Edits to a minibinder for an Aeromonas AraC family transcriptional regulator

The target is an AraC family transcriptional regulator from Aeromonas, possibly a single domain of it.

Target sequence: MQGYILKNLSKKISIDELAAFVDLNPSYATTLFRKEVGLSPVEFIVSKRIEYVKFLLVTTNKPILDIAMDAGFGSSSRFYDAFTAAVNLTPVAYRKKHSKHHM

Starting binder sequence: SEREKALAEVQESKKEYLRNVTFENRRALRRSYKEKAEEVLRRFRDSISEETARRIRRRMDILLRIVDALFEALQ

This is the structural model for those sequences.
């Protein structure tokens, strides 16, 4: 599914071409996104991955690194950096504080 | 004013969408956001020019297309 979507975006509509299709140059589309959203596109997606990680930390007892992989993080160091920057707790500490599975 | 109130309600609908959208729910939240924005525009139609309403819809459409593309491309 992702490969098909990326192929269609690169062939007919990439993120830059989608912006151009709607009468915006790519630079303006990125600037508009940041103005409307308050984050860069990458920051926005990383924030959504972190929210998914928080959900899994609270609702499962899966190992931390398995959760990070499920959420799409390809590097444990980048995951820990991103999570700590966004949440101000380590993943273990967050789970301990908020998990319904905690005894 | 009524115009300012309408613009604030559209902005709040956008903020709620962006705050809550996920990889799993984006289709449902896109529909809910569009429906809420259209409801606001209809309720305040006497306070918002047709040109302003068209601009709001266009910006919303652009935002939704970019967000969908990002979820598909950067997953």
């Amino acid at each position: 599914m992702q490969g098909y979507i990326l192929k269609n975006l690169s062939k007919k509509i990439s993120i830059d071409e989608l912006a151009a299709f709607v009468d915006l140059n790519p630079s303006y589309a990125t600037t508009l996104f940041r103005k409307e959203v308050g984050l860069s596109p990458v920051e926005f997606i990383v924030s959504k991955r972190i929210e998914y990680v928080k959900f899994l930390l609270v609702t499962t007892n899966k190992p931390i690194l398995d959760i990070a992989m499920d959420a799409g993080f390809g590097s444990s160091s980048r995951f820990y950096d991103a999570f700590t920057a966004a949440v101000n707790l380590t993943p273990v500490a967050y789970r301990k504080k908020h998990s319904k599975h905690h005894m | 004013s009524e115009r300012e109130k309408a613009l604030a309600e559209v902005q709040e609908s956008k903020k709620e969408y962006l705050r809550n959208v996920t990889f799993e729910n984006r289709r449902a939240l896109r529909r809910s956001y569009k429906e809420k924005a259209e409801e606001v525009l209809r309720r305040f139609r006497d306070s918002i020019s047709e040109e302003t309403a068209r601009r709001i819809r266009r910006r919303m459409d652009i935002l939704l297309r970019i967000v969908d593309a990002l979820f598909e491309a950067l997953q």

All structures and binding effects described here are computed predictions, not measurements.

Variant 1. The edit R65→H falls in the binder's third helix, where the arginine rests against target V22. It is predicted to make binding no different, so the starting design remains the incumbent, the best design so far. The histidine meets target L18 instead, and binder I62 loses touch with target L24. The variant seems to trade one modest hydrophobic contact for another.

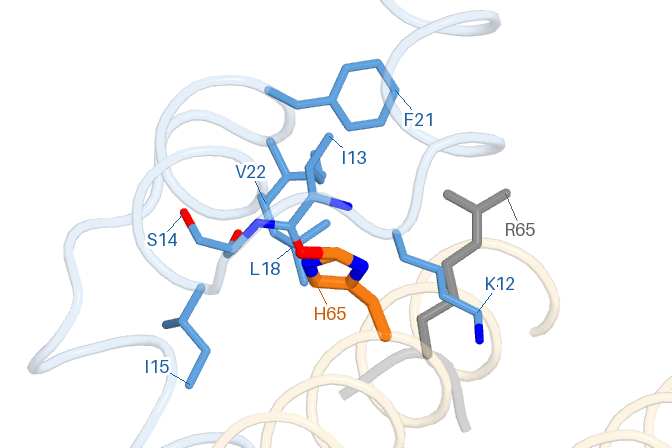
Binder edit R65→H near target L18, F21 and V22, with the old side chain in gray, the new one in orange and target residues in blue. Throughout, dashed lines are the polar contacts of just the one model drawn; only those that persist from model to model count as bonds in the text.

Variant 2. In the first helix, binder L18 lies against target V37 and F44, and its backbone hydrogen-bonds to target K48. L18→D, applied to this binder, yields a far looser binder in the prediction and is dropped. The variant cannot be placed reliably on the target. Aspartate is short and charged, and the likely problem is the cost of stripping away its water beside two nonpolar side chains.

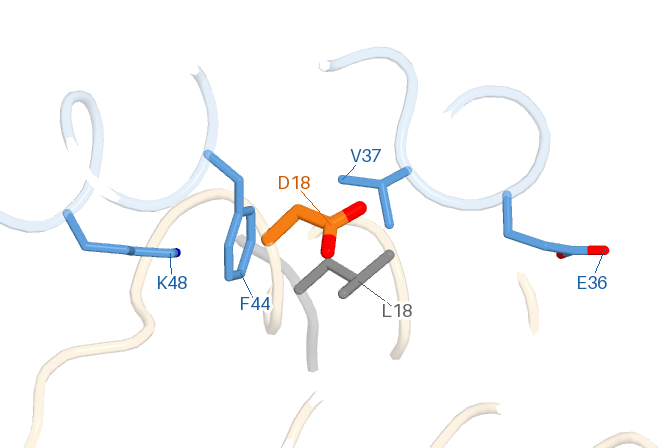
Binder edit L18→D, laid onto the earlier design's pose, with target E36, V37, F44 and K48.

Variant 3. K14→Y replaces a first-helix lysine that lies along target E36, forming a salt bridge with its side chain and a hydrogen bond with its backbone. The short version: likely worse binding, so the lysine stays. Again no dependable binding geometry emerges. Tyrosine has neither the positive charge nor the flexible reach of lysine, and probably cannot reproduce that hold on the glutamate.

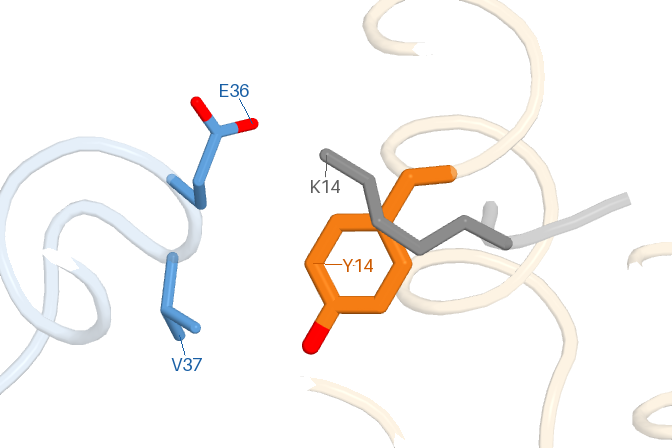
Binder edit K14→Y with target E36 and V37.

Variant 4. Binder V21, in the loop after the first helix, hydrogen-bonds to target K48 through its backbone. Given V21→I, the variant is expected to roughly equal the incumbent, which stays in place. The hydrogen bond survives. Isoleucine, like valine, is nonpolar and branched next to the backbone, so it plausibly supports the same loop shape.

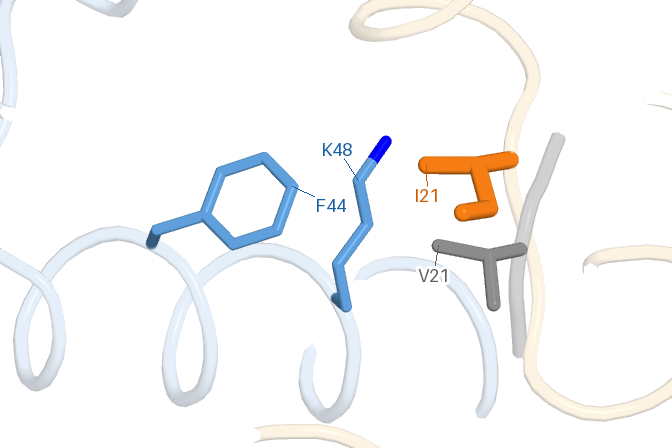
Binder edit V21→I with target F44 and K48.

Variant 5. V67→N alters a third-helix residue that only grazes target F33 and F44. The edit makes predicted binding weaker and is discarded. The model finds no trustworthy placement, so there are no new contacts to inspect. A polar amide may be poorly accommodated beside two aromatic rings, even where the original contact is light.

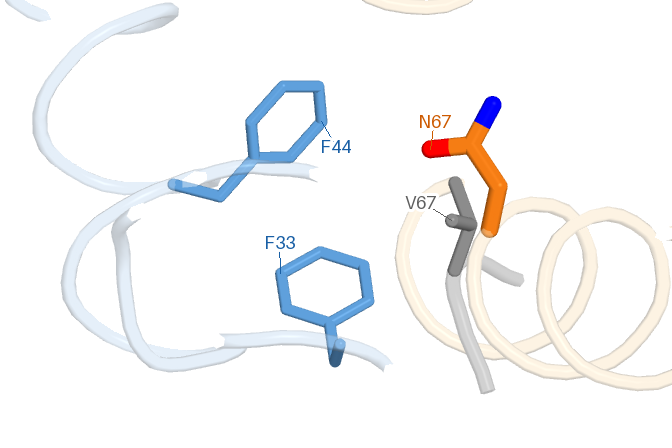
Binder edit V67→N with target F33 and F44.

Variant 6. Binder A73, near the end of the third helix, has no consistent contact with the target. A73→V is predicted to yield a binder equivalent to the incumbent, and the alanine stays. The valine does reach target L9, I13 and F21. The contacts do not explain why this extra nonpolar surface brings no clear gain.

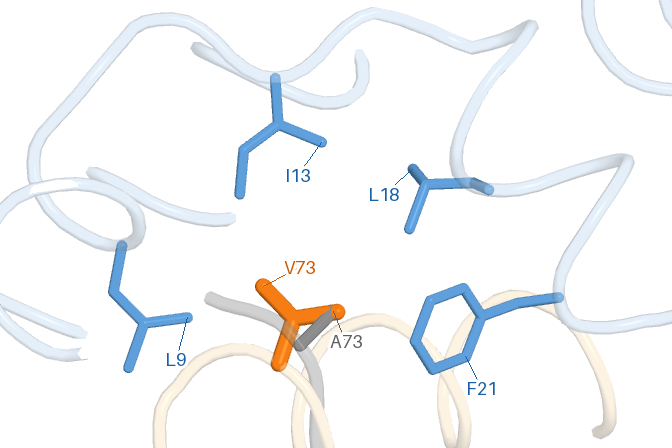
Binder edit A73→V with target L9, I13, L18 and F21, the old binder laid onto the new pose.

Variant 7. A69→P changes a third-helix alanine that just brushes target L18. In short, binding is likely unchanged, and the edit is not kept. The proline has no lasting target contact. Elsewhere, binder F23 meets target K48, binder V67 settles against target F33, and binder L74 exchanges its backbone hydrogen bond to target R49 for packing. Proline usually strains a helix, and these shifts may offset that cost.

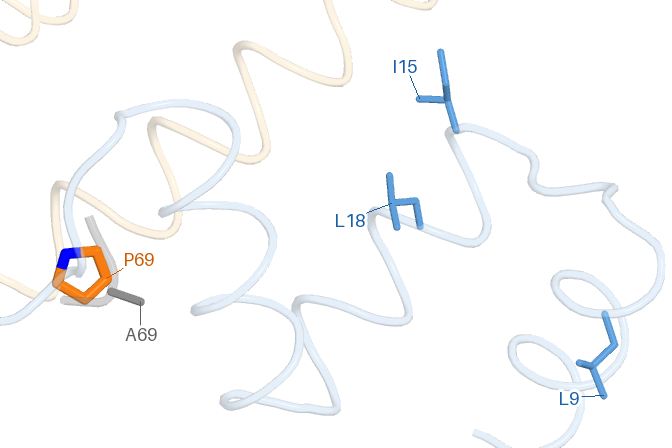
Binder edit A69→P with target L9, I15 and L18.

Variant 8. Binder R58 sits in the third helix without steadily touching the target. With R58→I, the variant is expected to match the incumbent, which is retained. The isoleucine finds no regular partner either. The position appears to lie outside the interface, where a hydrophobic side chain has no target surface to cover.

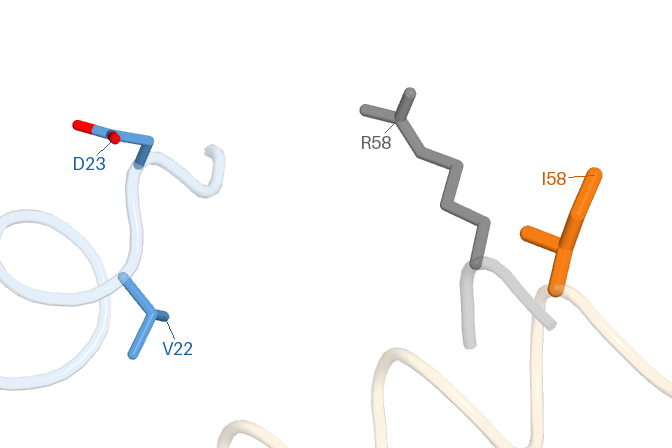
Binder edit R58→I with target V22 and D23.

Variant 9. N20→T comes at the end of the first helix, where the asparagine makes only glancing contact with target K48. The edit makes no appreciable difference to predicted binding and is left behind. Threonine skims K48 just as lightly, suggesting that neither small polar side chain contributes much.

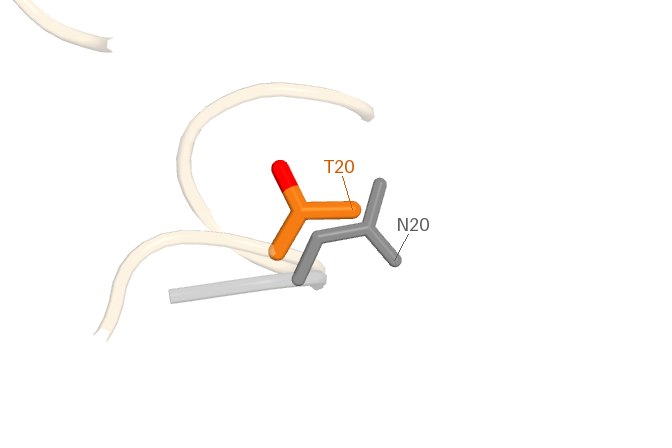
Binder edit N20→T, with no target residue close enough to be drawn.

Variant 10. A69→F returns to the alanine that brushes target L18. The edit is predicted to yield a tighter binder, and this variant becomes the incumbent. The new ring lies against target E17, L18 and F21. Binder R65 gains a hydrogen bond to the backbone of target F21, binder F23 meets target K48, and binder L74 again swaps its hydrogen bond to target R49 for packing. Those last two shifts also came with proline, so the likelier source of the gain is the ring covering a largely hydrophobic patch that neither alanine nor proline could fill, perhaps helped by the new hydrogen bond.

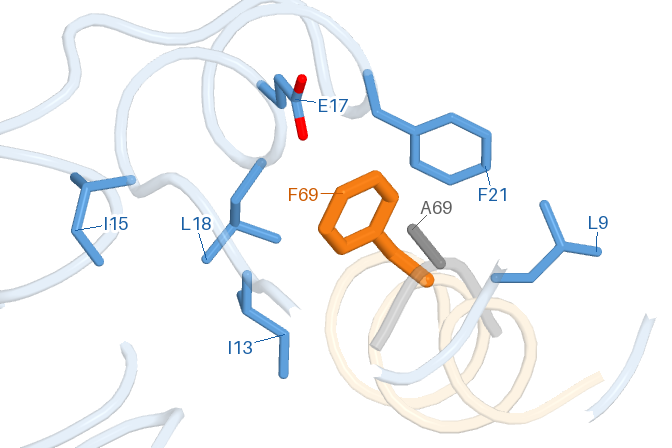
Binder edit A69→F with target L9, I13, I15, E17, L18 and F21.

Variant 11. On the incumbent, which now carries F69, E72→R reverses the charge of a third-helix residue with no stable target contact. The short version: likely no change in binding, so the glutamate stays. The arginine leans on target F21. That contact may be worth little because binder F69 already covers part of the same ring.

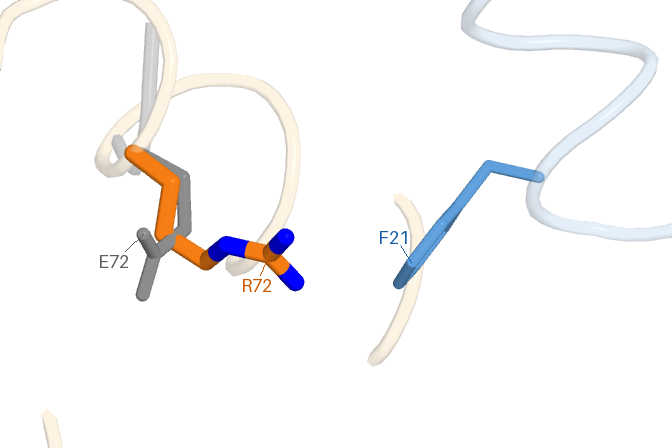
Binder edit E72→R with target F21.

Variant 12. Binder F71, in the third helix, presses against target F44, I45 and K48. Given F71→I, the variant is expected to surpass the incumbent in binding, and it takes over. Isoleucine keeps F44 and K48 but gives up I45. Along the same helix, binder L63 now reaches target E36, binder L70 reaches target F44, and binder L74 reaches target K48. Meanwhile binder L18 loses target F44, and binder F23 loses target K48. A plausible reading is that removing the bulky, rigid ring lets the third helix seat more closely.

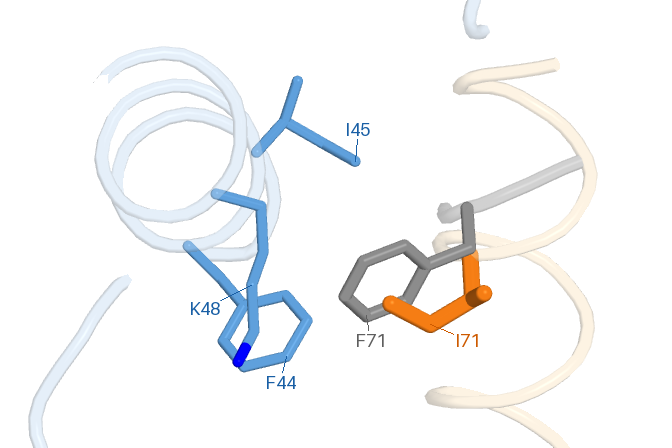
Binder edit F71→I with target F44, I45 and K48.

Variant 13. In the incumbent carrying F69 and I71, binder I66 sits in the third helix against target L18, V22 and F33. I66→M makes predicted binding stronger and is carried forward. Methionine keeps all those partners and adds target L32. Its longer, unbranched side chain probably extends further into this hydrophobic hollow than isoleucine can.

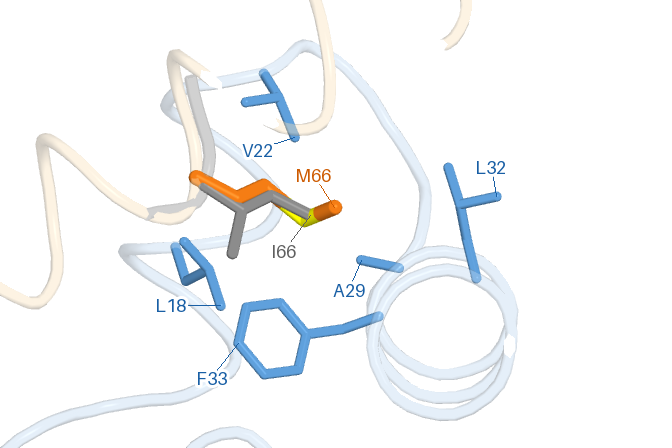
Binder edit I66→M with target L18, V22, A29, L32 and F33.

Variant 14. L63→I changes a third-helix leucine that rests on target E36. The modelled result is a binder on a par with the incumbent, so the leucine remains. Isoleucine touches target F33 and V37 as well as E36, while binder M66 shifts from target L32 to A29. Neighbouring side chains seem to be redistributing the same surface without improving the overall fit.

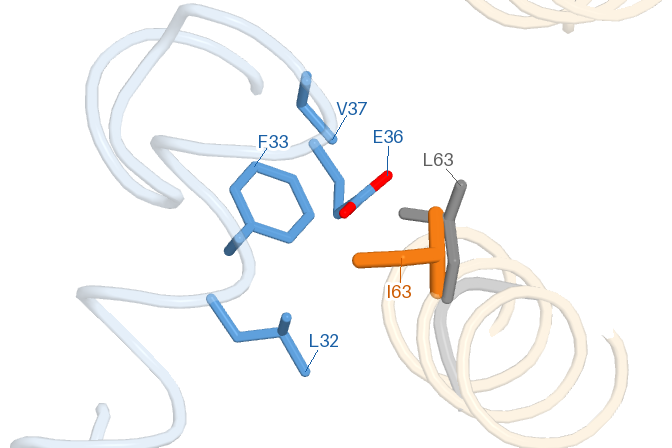
Binder edit L63→I with target L32, F33, E36 and V37.

Variant 15. V21→Q revisits the loop valine whose backbone hydrogen-bonds to target K48. In brief, binding is likely worse, and the edit is rejected. Glutamine lies against K48, and binder K14 gains packing with target E36, but the backbone hydrogen bond at position 21 disappears. Since isoleucine preserved both that bond and the predicted binding, a branched nonpolar residue may be what holds this stretch of backbone in position.

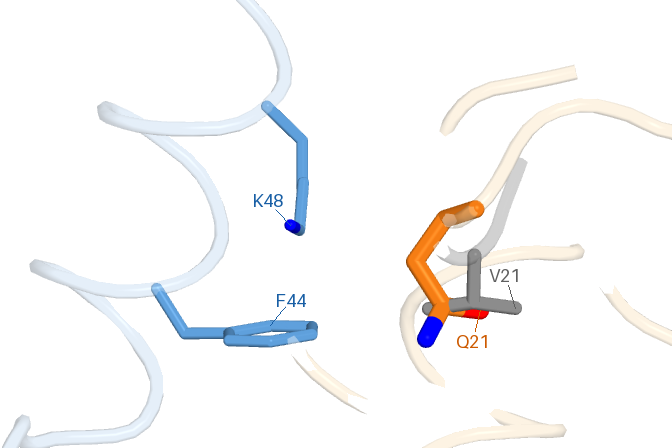
Binder edit V21→Q with target F44 and K48.

Variant 16. Binder I71 contacts target F44 and K48. Given I71→M, the variant is expected to bind about as well as the incumbent, which keeps its isoleucine. Methionine has the same partners, although binder A73 loses a contact it had acquired with target I13. This fits the idea that the site suits a medium-sized, nonaromatic hydrophobic residue, whether branched or not.

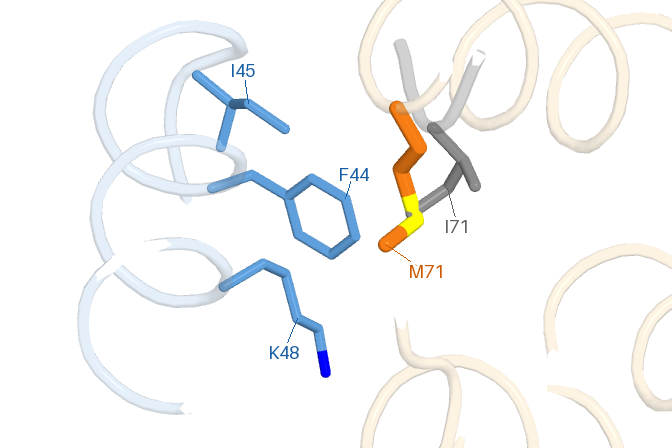
Binder edit I71→M with target F44, I45 and K48.

Variant 17. R59→N removes a third-helix arginine that forms a salt bridge with target E36 but also sits near the positive charge of target K35. The edit leaves predicted binding about the same and is not adopted. Asparagine only skims target L32 and E36. Losing an attraction and a repulsion together may roughly cancel, and binder K14 is still available to pair with E36.

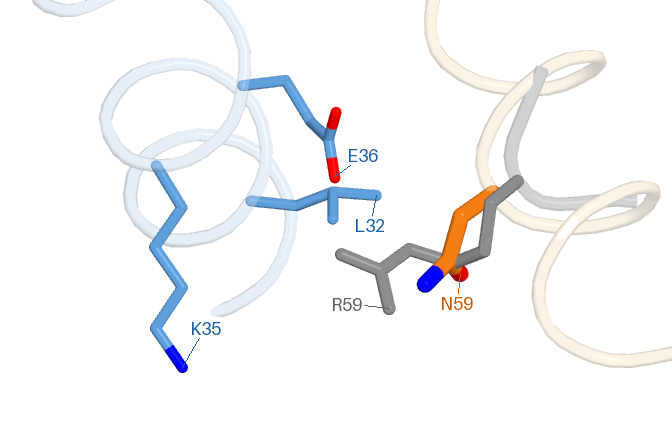
Binder edit R59→N with target L32, K35 and E36.

The best design overall is variant 13, which combines A69→F, F71→I and I66→M. It is predicted to bind far better than the starting design, and its interface is modelled with confidence.

Final binder sequence: SEREKALAEVQESKKEYLRNVTFENRRALRRSYKEKAEEVLRRFRDSISEETARRIRRRMDILLRMVDFLIEALQ

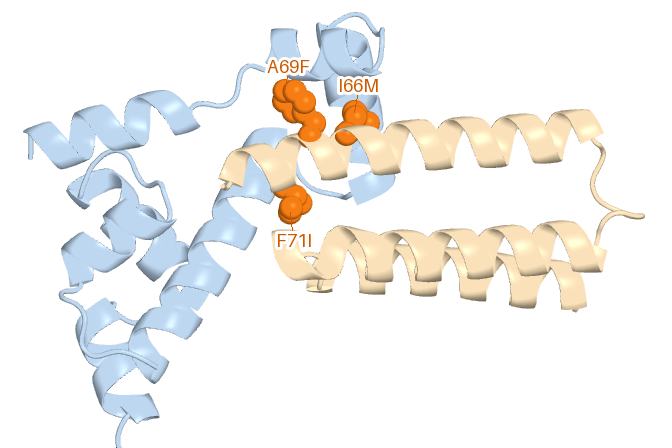
The whole final complex, with the target in pale blue, the binder in pale orange and the side chains that differ from the start as orange spheres.

For this target, the predictions favor a binder that lays a hydrophobic helix face across the patch formed by target L18, F21, V22, L32, F33, F44 and I45. Binder position 66 does best with a long, flexible methionine reaching toward target L32, and position 69 with an aromatic ring against target L18 and F21. Position 71 prefers isoleucine or methionine to phenylalanine beside target F44 and K48. Binder L70 spans the middle of the patch and L74 covers target I45, K48 and R49, though neither was edited.

The first helix and its loop supply the other anchors: a lysine at binder position 14 for target E36, a leucine at 18 against target V37, and backbone hydrogen bonds from 18, 19 and 21 to target K48, with valine or isoleucine at 21. Binder positions 20, 58, 59, 63, 65, 72 and 73 tolerate the edits tried, and extra contacts there bring no clear predicted benefit. The predictions argue against giving up the lysine at 14, and against placing charged or polar side chains at binder positions 18, 21 and 67.